The target was an acyl carrier protein from Streptomyces: MSQDTTVRAAGTGDDASSGAIVTDVMVTITGLPPEVCARPTAALANDLGVDSLQLLEIVETLQGRLGIVVADEVTARVRSVADLQDAVARLMAPAS

The starting binder was a nanobody (VHH), numbered here sequentially along its chain: EVQLVESGGGLVQAGGSLRLSCVASGITLSGRVLAWYRQPPGNERDWVATIKRELTLYADSVKGRFTVSRDNAKNTLYLQMNSLEPEDTATYYCWDNRDQIWGQGTLVTVSS

Computed backbone of the complex, before any changes:
């Protein structure tokens, strides 16, 4: 947690969930506010303007930050914020 | 030196219109994700509108009344505000996502 500014995402970086990290990456890449990037029902393309190149950039950034590998098949199925959150959560969680 | 400078704020009656401008120097706005935020008196900064290439996005409270646009030749971001309500009273800021630069703000006061 470095400098605080006027923009603050949920999950300030402590034991932040994978969802908070997804939101932070999306804010960084899309430039949209955290409350928009965190809406599970938001369609990445139609609601947030995320094209295929930006989605790949988001996925690449998440892979680097989280130490995960997101298969191309998984990326191809992602349509909404919830899809992305769910994909990341599954890849971060060991089987219960 | 990189600067974003807002102008066009002022006092306006409810139902009126204003157009805000945000002129950039030291950076080129073309190709950037740009936004307007506002800070009502005594409150936190709230998102108003974003322009991302040809996509424009708006907070629910301003949708249909406000229009964000840019003129790349003038290196300027605009916010056209129509049907203004007293609840729109705030200091309005422009913001550049790429370098995370804020302007100084321009005050809009909407009287009833």
């Amino acid at each position: 947690m470095s400098q605080d500014t006027t923009v603050r995402a949920a999950g300030t970086g402590d034991d932040a969930s994978s969802g908070a990290i997804v939101t932070d990456v999306m804010v960084t890449i899309t430039g949209l506010p955290p409350e928009v990037c965190a809406r599970p029902t938001a369609a990445l393309a139609n609601d947030l303007g995320v094209d295929s190149l930006q989605l790949l950039e988001i996925v690449e950034t998440l892979q680097g930050r989280l130490g995960i590998v997101v298969a191309d098949e998984v990326t191809a199925r992602v349509r909404s914020v919830a899809d992305l959150q769910d994909a990341v959560a599954r890849l971060m969680a060991p089987a219960s | 030196e990189v600067q974003l400078v807002e102008s066009g704020g002022g006092l306006v009656q409810a139902g009126g219109s204003l157009r805000l401008s945000c002129v950039a120097s030291g950076i080129t706005l073309s190709g950037r994700v740009l936004a307007w935020y506002r800070q009502p008196p005594g409150n936190e900064r709230d998102w108003v509108a974003t322009i991302k290439r040809e996509l424009t996005l708006y907070a629910d409270s301003v949708k249909g009344r406000f229009t964000v646009s840019r003129d790349n030749a003038k290196n300027t971001l605009y916010l056209q505000m129509n049907s203004l309500e007293p609840e729109d009273t705030a200091t309005y800021y422009c913001w550049d996502n790429r370098d995370q630069i804020w302007g100084q703000g321009t005050l809009v006061t909407v009287s009833s």

The target site spanned Val27 to Pro33, Glu35, Val36, Arg39, Asn46 to Val50, and Gln54. It mixed helix with loop, and hydrophobic side chains with acidic and other polar groups. All structures and binding outcomes described here were computed, not measured. The starting nanobody, the first incumbent, had no reliably predicted position on the target.

## Trial 1: position 52

Variant p.Lys52Arg, in CDR2, was predicted to behave as a compromised binder. Arginine kept the positive charge and offered more hydrogen-bond donors, but neither design docked convincingly, so contacts could not explain the decline. The incumbent stayed.

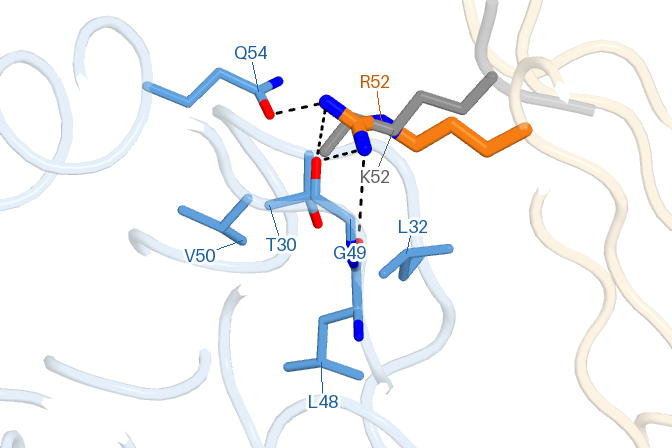
Substitution p.Lys52Arg with target Thr30, Leu32, Leu48, Gly49 and Gln54, the old side chain in gray, the new in orange and the target's residues in blue. The close-ups each come from a single predicted structure, whose polar contacts are dashed; some don't hold up in repeat predictions, and the text doesn't count them.

## Trial 2: positions 52, 55 and 57

Together, p.Lys52Thr, p.Leu55Phe and p.Leu57Asn were expected to weaken binding. They removed a charge from CDR2, added a ring and made a hydrophobic position polar. Docking remained uncertain, leaving the cause unknown, and none was kept.

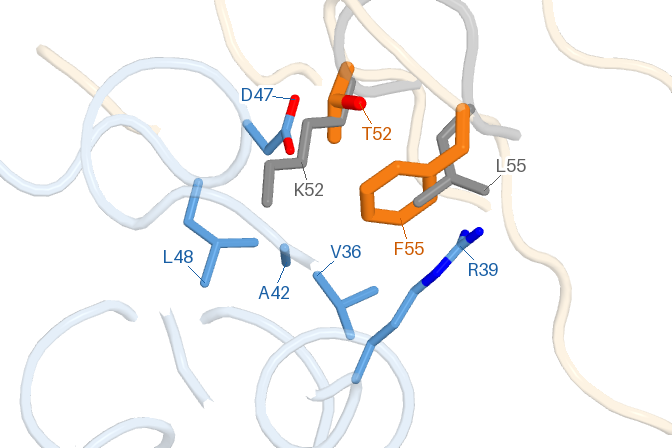
Substitutions p.Lys52Thr and p.Leu55Phe with target Val36, Arg39, Asp47 and Leu48, the old binder superposed on the new pose.

## Trial 3: positions 50 and 97

Combining p.Thr50Ala in CDR2 with p.Asn97Lys in CDR3 probably left the binder holding the target less tightly, according to the prediction. Again there were no dependable contacts to interpret, and the starting design remained the incumbent.

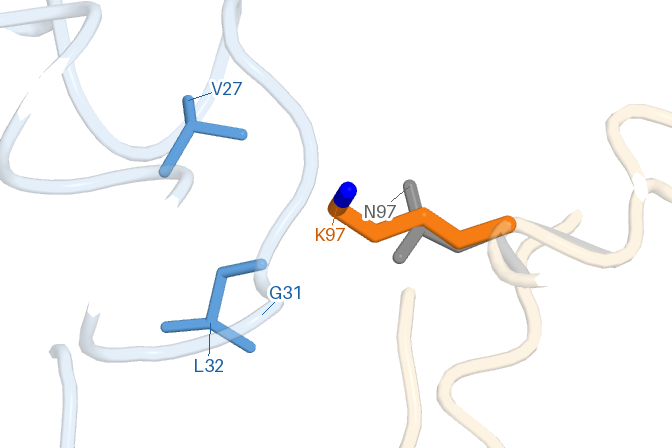
Substitution p.Asn97Lys with target Val27, Gly31 and Leu32, the old binder superposed on the new pose.

## Trial 4: positions 52, 57 and 97

With p.Lys52Arg, p.Leu57Phe and p.Asn97Tyr, the binder was predicted to bind more tightly, and it became the incumbent. A well-defined complex emerged. Binder Arg52 hydrogen-bonded to the backbone of target Thr30, Leu48 and Gly49 and to Gln54, while lying against Leu32. Binder Phe57 rested on target Leu32, Val36, Asp47 and Leu48. Binder Tyr97 hydrogen-bonded to the target's Thr28 backbone and covered Gly31.

The chemistry was complementary: arginine can donate to several backbone carbonyls at once, and flat rings can cover hydrophobic side chains or exposed glycine. Since Arg52 alone had not helped in trial 1, the gain seemed to require one or both rings.

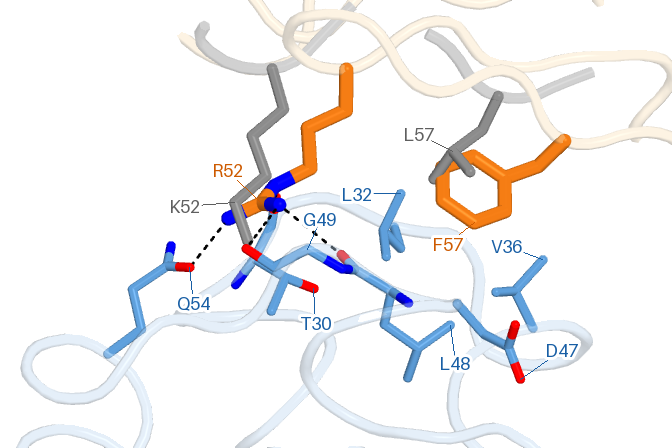
Substitutions p.Lys52Arg and p.Leu57Phe with target Thr30, Leu32, Val36, Leu48, Gly49 and Gln54.

## Trial 5: positions 33 and 55

The variant carrying p.Val33Ile and p.Leu55Ser behaved in the model as a severely compromised binder and was discarded. In the incumbent, CDR1 Val33 lay against target Gly31, and Leu55 against target Leu48. The variant had no settled placement. Isoleucine may have crowded the target backbone, or serine may have sacrificed hydrophobic contact.

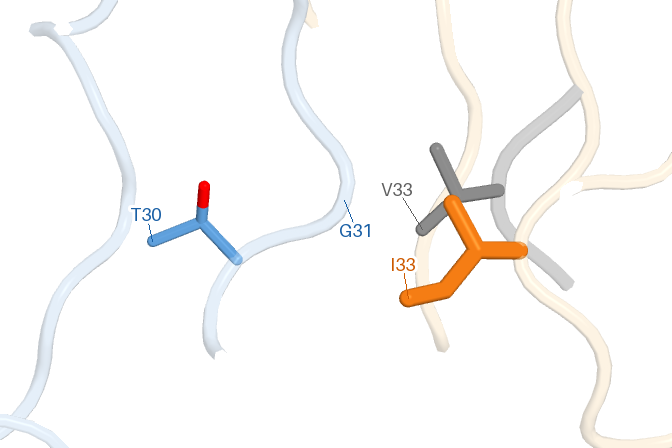
Substitution p.Val33Ile with target Thr30 and Gly31.

## Trial 6: positions 50, 53 and 55

The set p.Thr50Phe, p.Arg53Asn and p.Leu55Trp was expected to weaken binding greatly and was rejected. Binder Thr50 had only grazed target Leu32 and Pro33, while Arg53 had formed a salt bridge with target Asp51 and a hydrogen bond to the Gly49 backbone. No credible complex remained. The large rings at 50 and 55 may not have fitted, though their effect could not be separated from the loss of arginine.

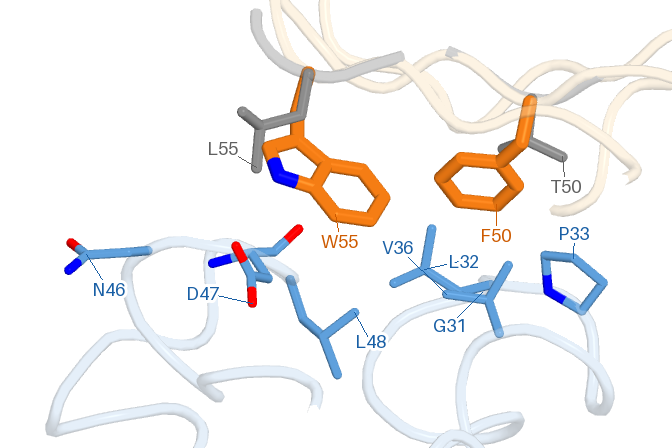
Substitutions p.Leu55Trp and p.Thr50Phe with target Leu32, Pro33, Val36 and Leu48, the variant superposed on the earlier pose.

## Trial 7: positions 52, 53 and 57

In the prediction, p.Arg52Tyr, p.Arg53Gly and p.Phe57Tyr left the binder gripping far less tightly, so the incumbent stood. Docking became unreliable. Tyrosine could hardly reproduce the hydrogen-bond network of binder Arg52, glycine could not pair with target Asp51, and the ring at 57 gained a polar group. Any of these might have contributed.

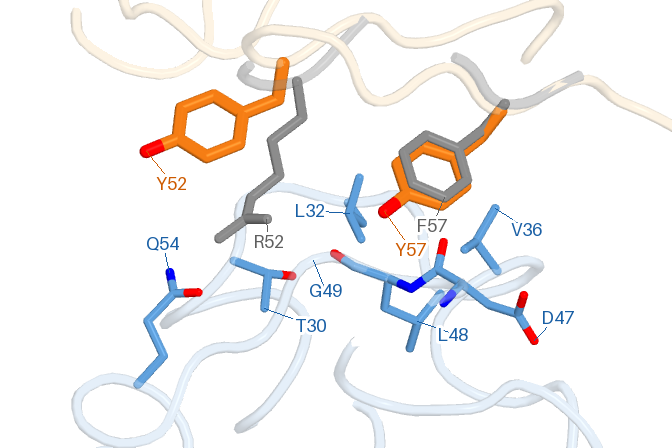
Substitutions p.Arg52Tyr and p.Phe57Tyr with target Thr30, Leu32, Val36, Leu48 and Gln54, the variant superposed on the earlier pose.

## Trial 8: position 57

With p.Phe57Tyr alone, the binder was predicted to hold the target more loosely, and phenylalanine was retained. One added hydroxyl was enough to unsettle the modelled complex. The patch around target Leu32, Val36 and Leu48 presumably offered it too little room or no suitable hydrogen-bond partner.

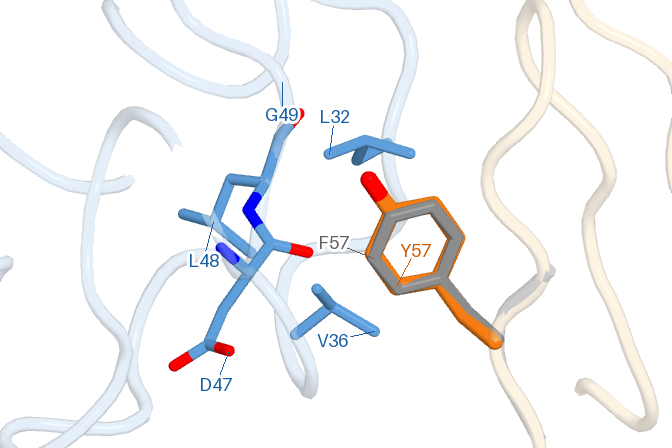
Substitution p.Phe57Tyr with target Leu32, Val36, Asp47 and Leu48, the variant superposed on the earlier pose.

## Trial 9: positions 50, 53 and 55

The variant with p.Thr50His, p.Arg53Lys and p.Leu55Glu was modelled as a much poorer binder and was dropped. It lacked a trustworthy placement. Lysine preserved the charge that had faced target Asp51, but glutamate put an acid where leucine had touched target Leu48, beside the acidic Asp47. That mismatch was a plausible cause, as was the extra bulk at 50.

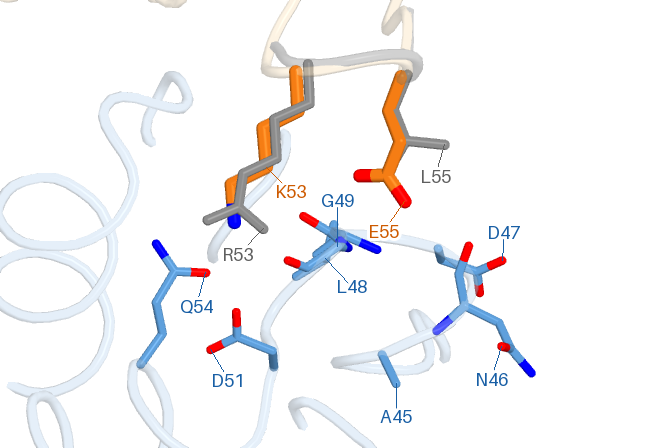
Substitutions p.Arg53Lys and p.Leu55Glu with target Asp47, Leu48, Gly49 and Asp51, the variant superposed on the earlier pose.

## Trial 10: position 57

The reversion p.Phe57Leu was expected to weaken binding sharply and was not adopted. Although the binder kept Arg52 and Tyr97, it no longer docked convincingly. Hydrophobicity alone therefore seemed insufficient: spanning target Leu32, Val36, Asp47 and Leu48 apparently took a broad ring, and, given trial 8, preferably a nonpolar one.

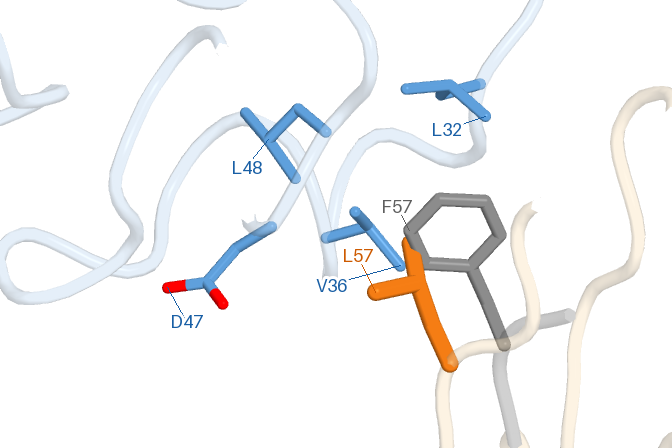
Substitution p.Phe57Leu with target Leu32, Val36, Asp47 and Leu48.

## Trial 11: positions 50, 57 and 97

Jointly, p.Thr50Ser, p.Phe57Thr and p.Tyr97Asn probably left the binder much less tightly bound, as computed, and the incumbent was unchanged. The binder lost both the ring on the target's hydrophobic patch and the ring over target Gly31, and no clear complex formed. Losing Phe57 might have sufficed, so little could be learned about the other substitutions.

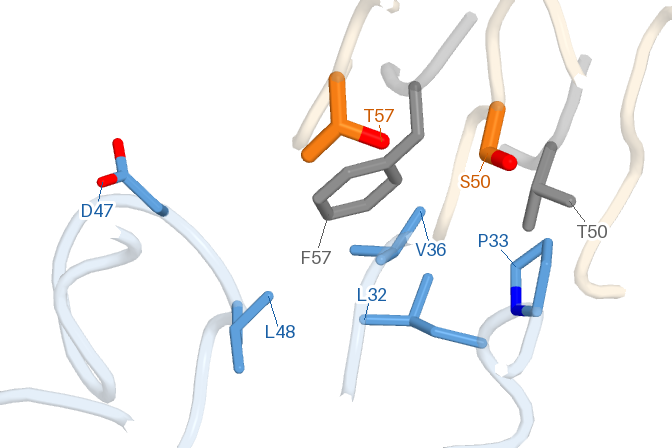
Substitutions p.Phe57Thr and p.Thr50Ser with target Leu32, Pro33, Val36 and Leu48.

## Trial 12: positions 52 and 57

With p.Arg52Met and p.Phe57Met, predicted binding was far looser, and neither substitution was kept. The binder's position again became uncertain. Methionine is long and flexible, but it offered neither arginine's donors for the target backbone nor phenylalanine's flat face, and either deficit could have mattered.

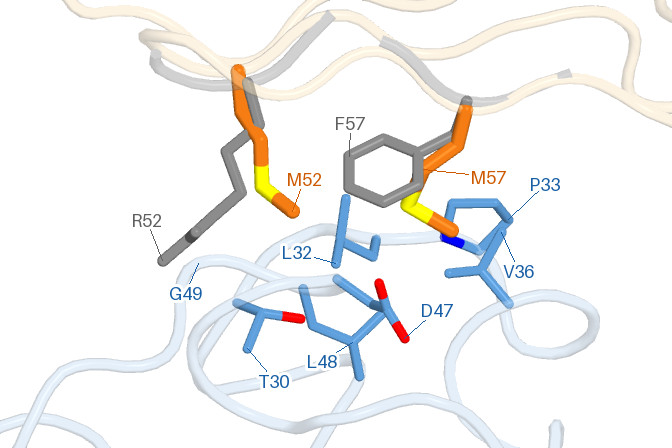
Substitutions p.Arg52Met and p.Phe57Met with target Thr30, Leu32, Val36, Leu48 and Gly49, the variant superposed on the earlier pose.

## Trial 13: positions 33 and 98

The variant carrying p.Val33Thr and p.Arg98Glu behaved in the model as a greatly improved binder and became the incumbent. Binder Thr33 lay against target Gly31 as valine had, and CDR3 position 98 made no persistent target contact before or after. The new contacts appeared elsewhere: binder Arg53 hydrogen-bonded to target Gln54, and Tyr97 added a hydrogen bond to the target's Ile29 backbone and packing against Thr30. The pair may have helped the loops settle, but the contacts did not show how, and neither substitution could be credited alone.

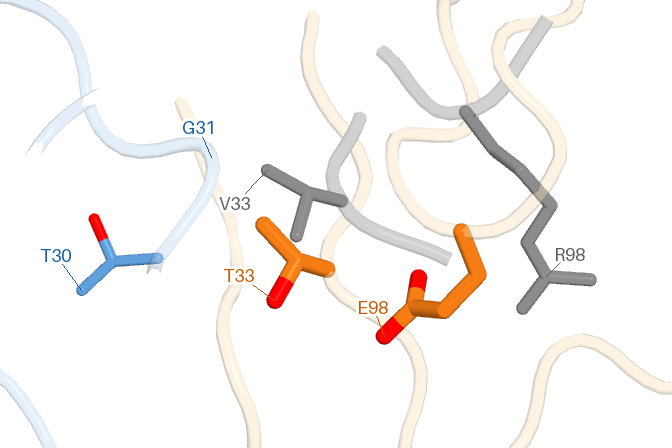
Substitutions p.Val33Thr and p.Arg98Glu with target Thr30 and Gly31.

## Trial 14: position 97

Substitution p.Tyr97Arg was expected to weaken binding markedly, so tyrosine stayed. Arginine preserved the hydrogen bonds to the backbone of target Thr28 and Ile29 and the contact with Gly31, but lost tyrosine's packing against Thr28 and Thr30. The ring's close fit thus appeared to supply something that hydrogen bonding alone could not.

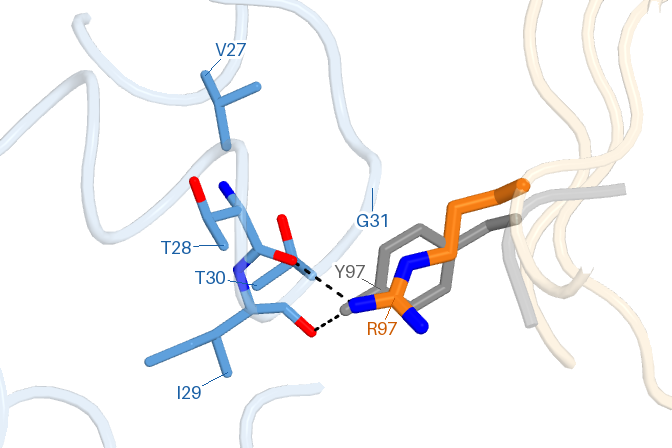
Substitution p.Tyr97Arg with target Thr28, Ile29, Thr30 and Gly31.

## Trial 15: positions 55, 57 and 97

By prediction, p.Leu55Lys, p.Phe57Pro and p.Tyr97Lys left the binder attached far less tightly, and they were rejected. No reliable complex remained. Charged chains replaced the binder's contacts with target Leu48 and the Thr28 to Gly31 stretch, while proline removed the aromatic ring at 57 and may have distorted CDR2. Their separate effects were unresolved.

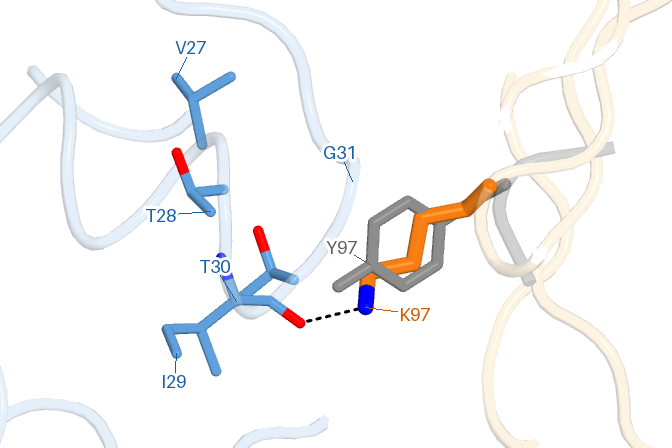
Substitution p.Tyr97Lys with target Thr28, Ile29, Thr30 and Gly31.

## Trial 16: position 53

With p.Arg53Tyr, the binder was predicted to bind more tightly, and it replaced the incumbent. Tyrosine gave up the salt bridge to target Asp51 and the hydrogen bonds to Gln54 and the Gly49 backbone, and instead packed against Gly49. Exposed polar pairings compete with water and can yield little net benefit, so a ring lying over glycine may have been the better exchange.

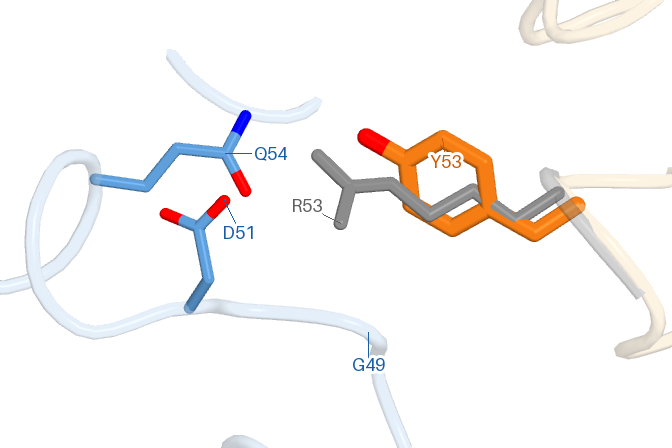
Substitution p.Arg53Tyr with target Gly49, Asp51 and Gln54.

## The resulting design

The best design overall carried p.Val33Thr, p.Lys52Arg, p.Arg53Tyr, p.Leu57Phe, p.Asn97Tyr and p.Arg98Glu, and was predicted to bind far better than the start, through a confidently modelled interface: EVQLVESGGGLVQAGGSLRLSCVASGITLSGRTLAWYRQPPGNERDWVATIRYELTFYADSVKGRFTVSRDNAKNTLYLQMNSLEPEDTATYYCWDYEDQIWGQGTLVTVSS

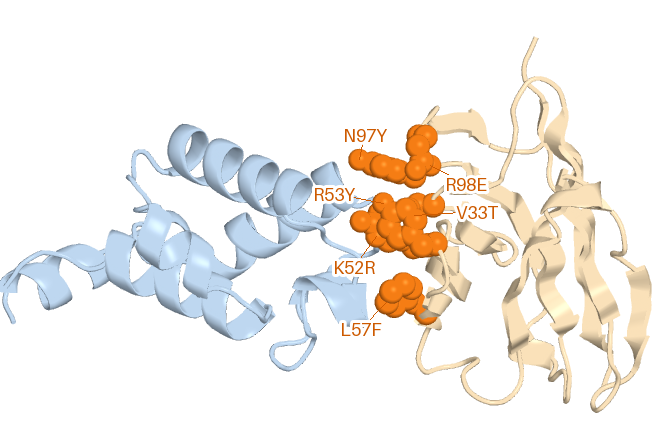
The whole final complex, with the target in pale blue, the binder in pale orange and side chains differing from the start as orange spheres.

## What the target wanted

The predictions favored a hydrogen-bonding arginine surrounded by aromatic packing. Binder Arg52 reached the backbone of target Thr30, Leu48 and Gly49, as well as Gln54, although it was only ever replaced alongside other residues. Single substitutions gave firmer evidence for the rings: phenylalanine at 57 on the target's Leu32, Val36 and Leu48 patch, tyrosine at 97 along Thr28 to Gly31, and tyrosine at 53 over Gly49. Binder Leu55 added contact with target Leu48, and framework Trp47 with target Pro33, Glu35 and Val36. Thr33 and Glu98 were favored as a pair.

The predictions disfavored a smaller or hydroxyl-bearing side chain at 57 and arginine in place of Tyr97. Polar, charged or bulkier residues at 55 and rings at 50 also fared poorly, but only in combinations. The salt bridge to target Asp51 was dispensable, and binder Lys63 remained near the like-charged target Arg39, a possible liability that went untested.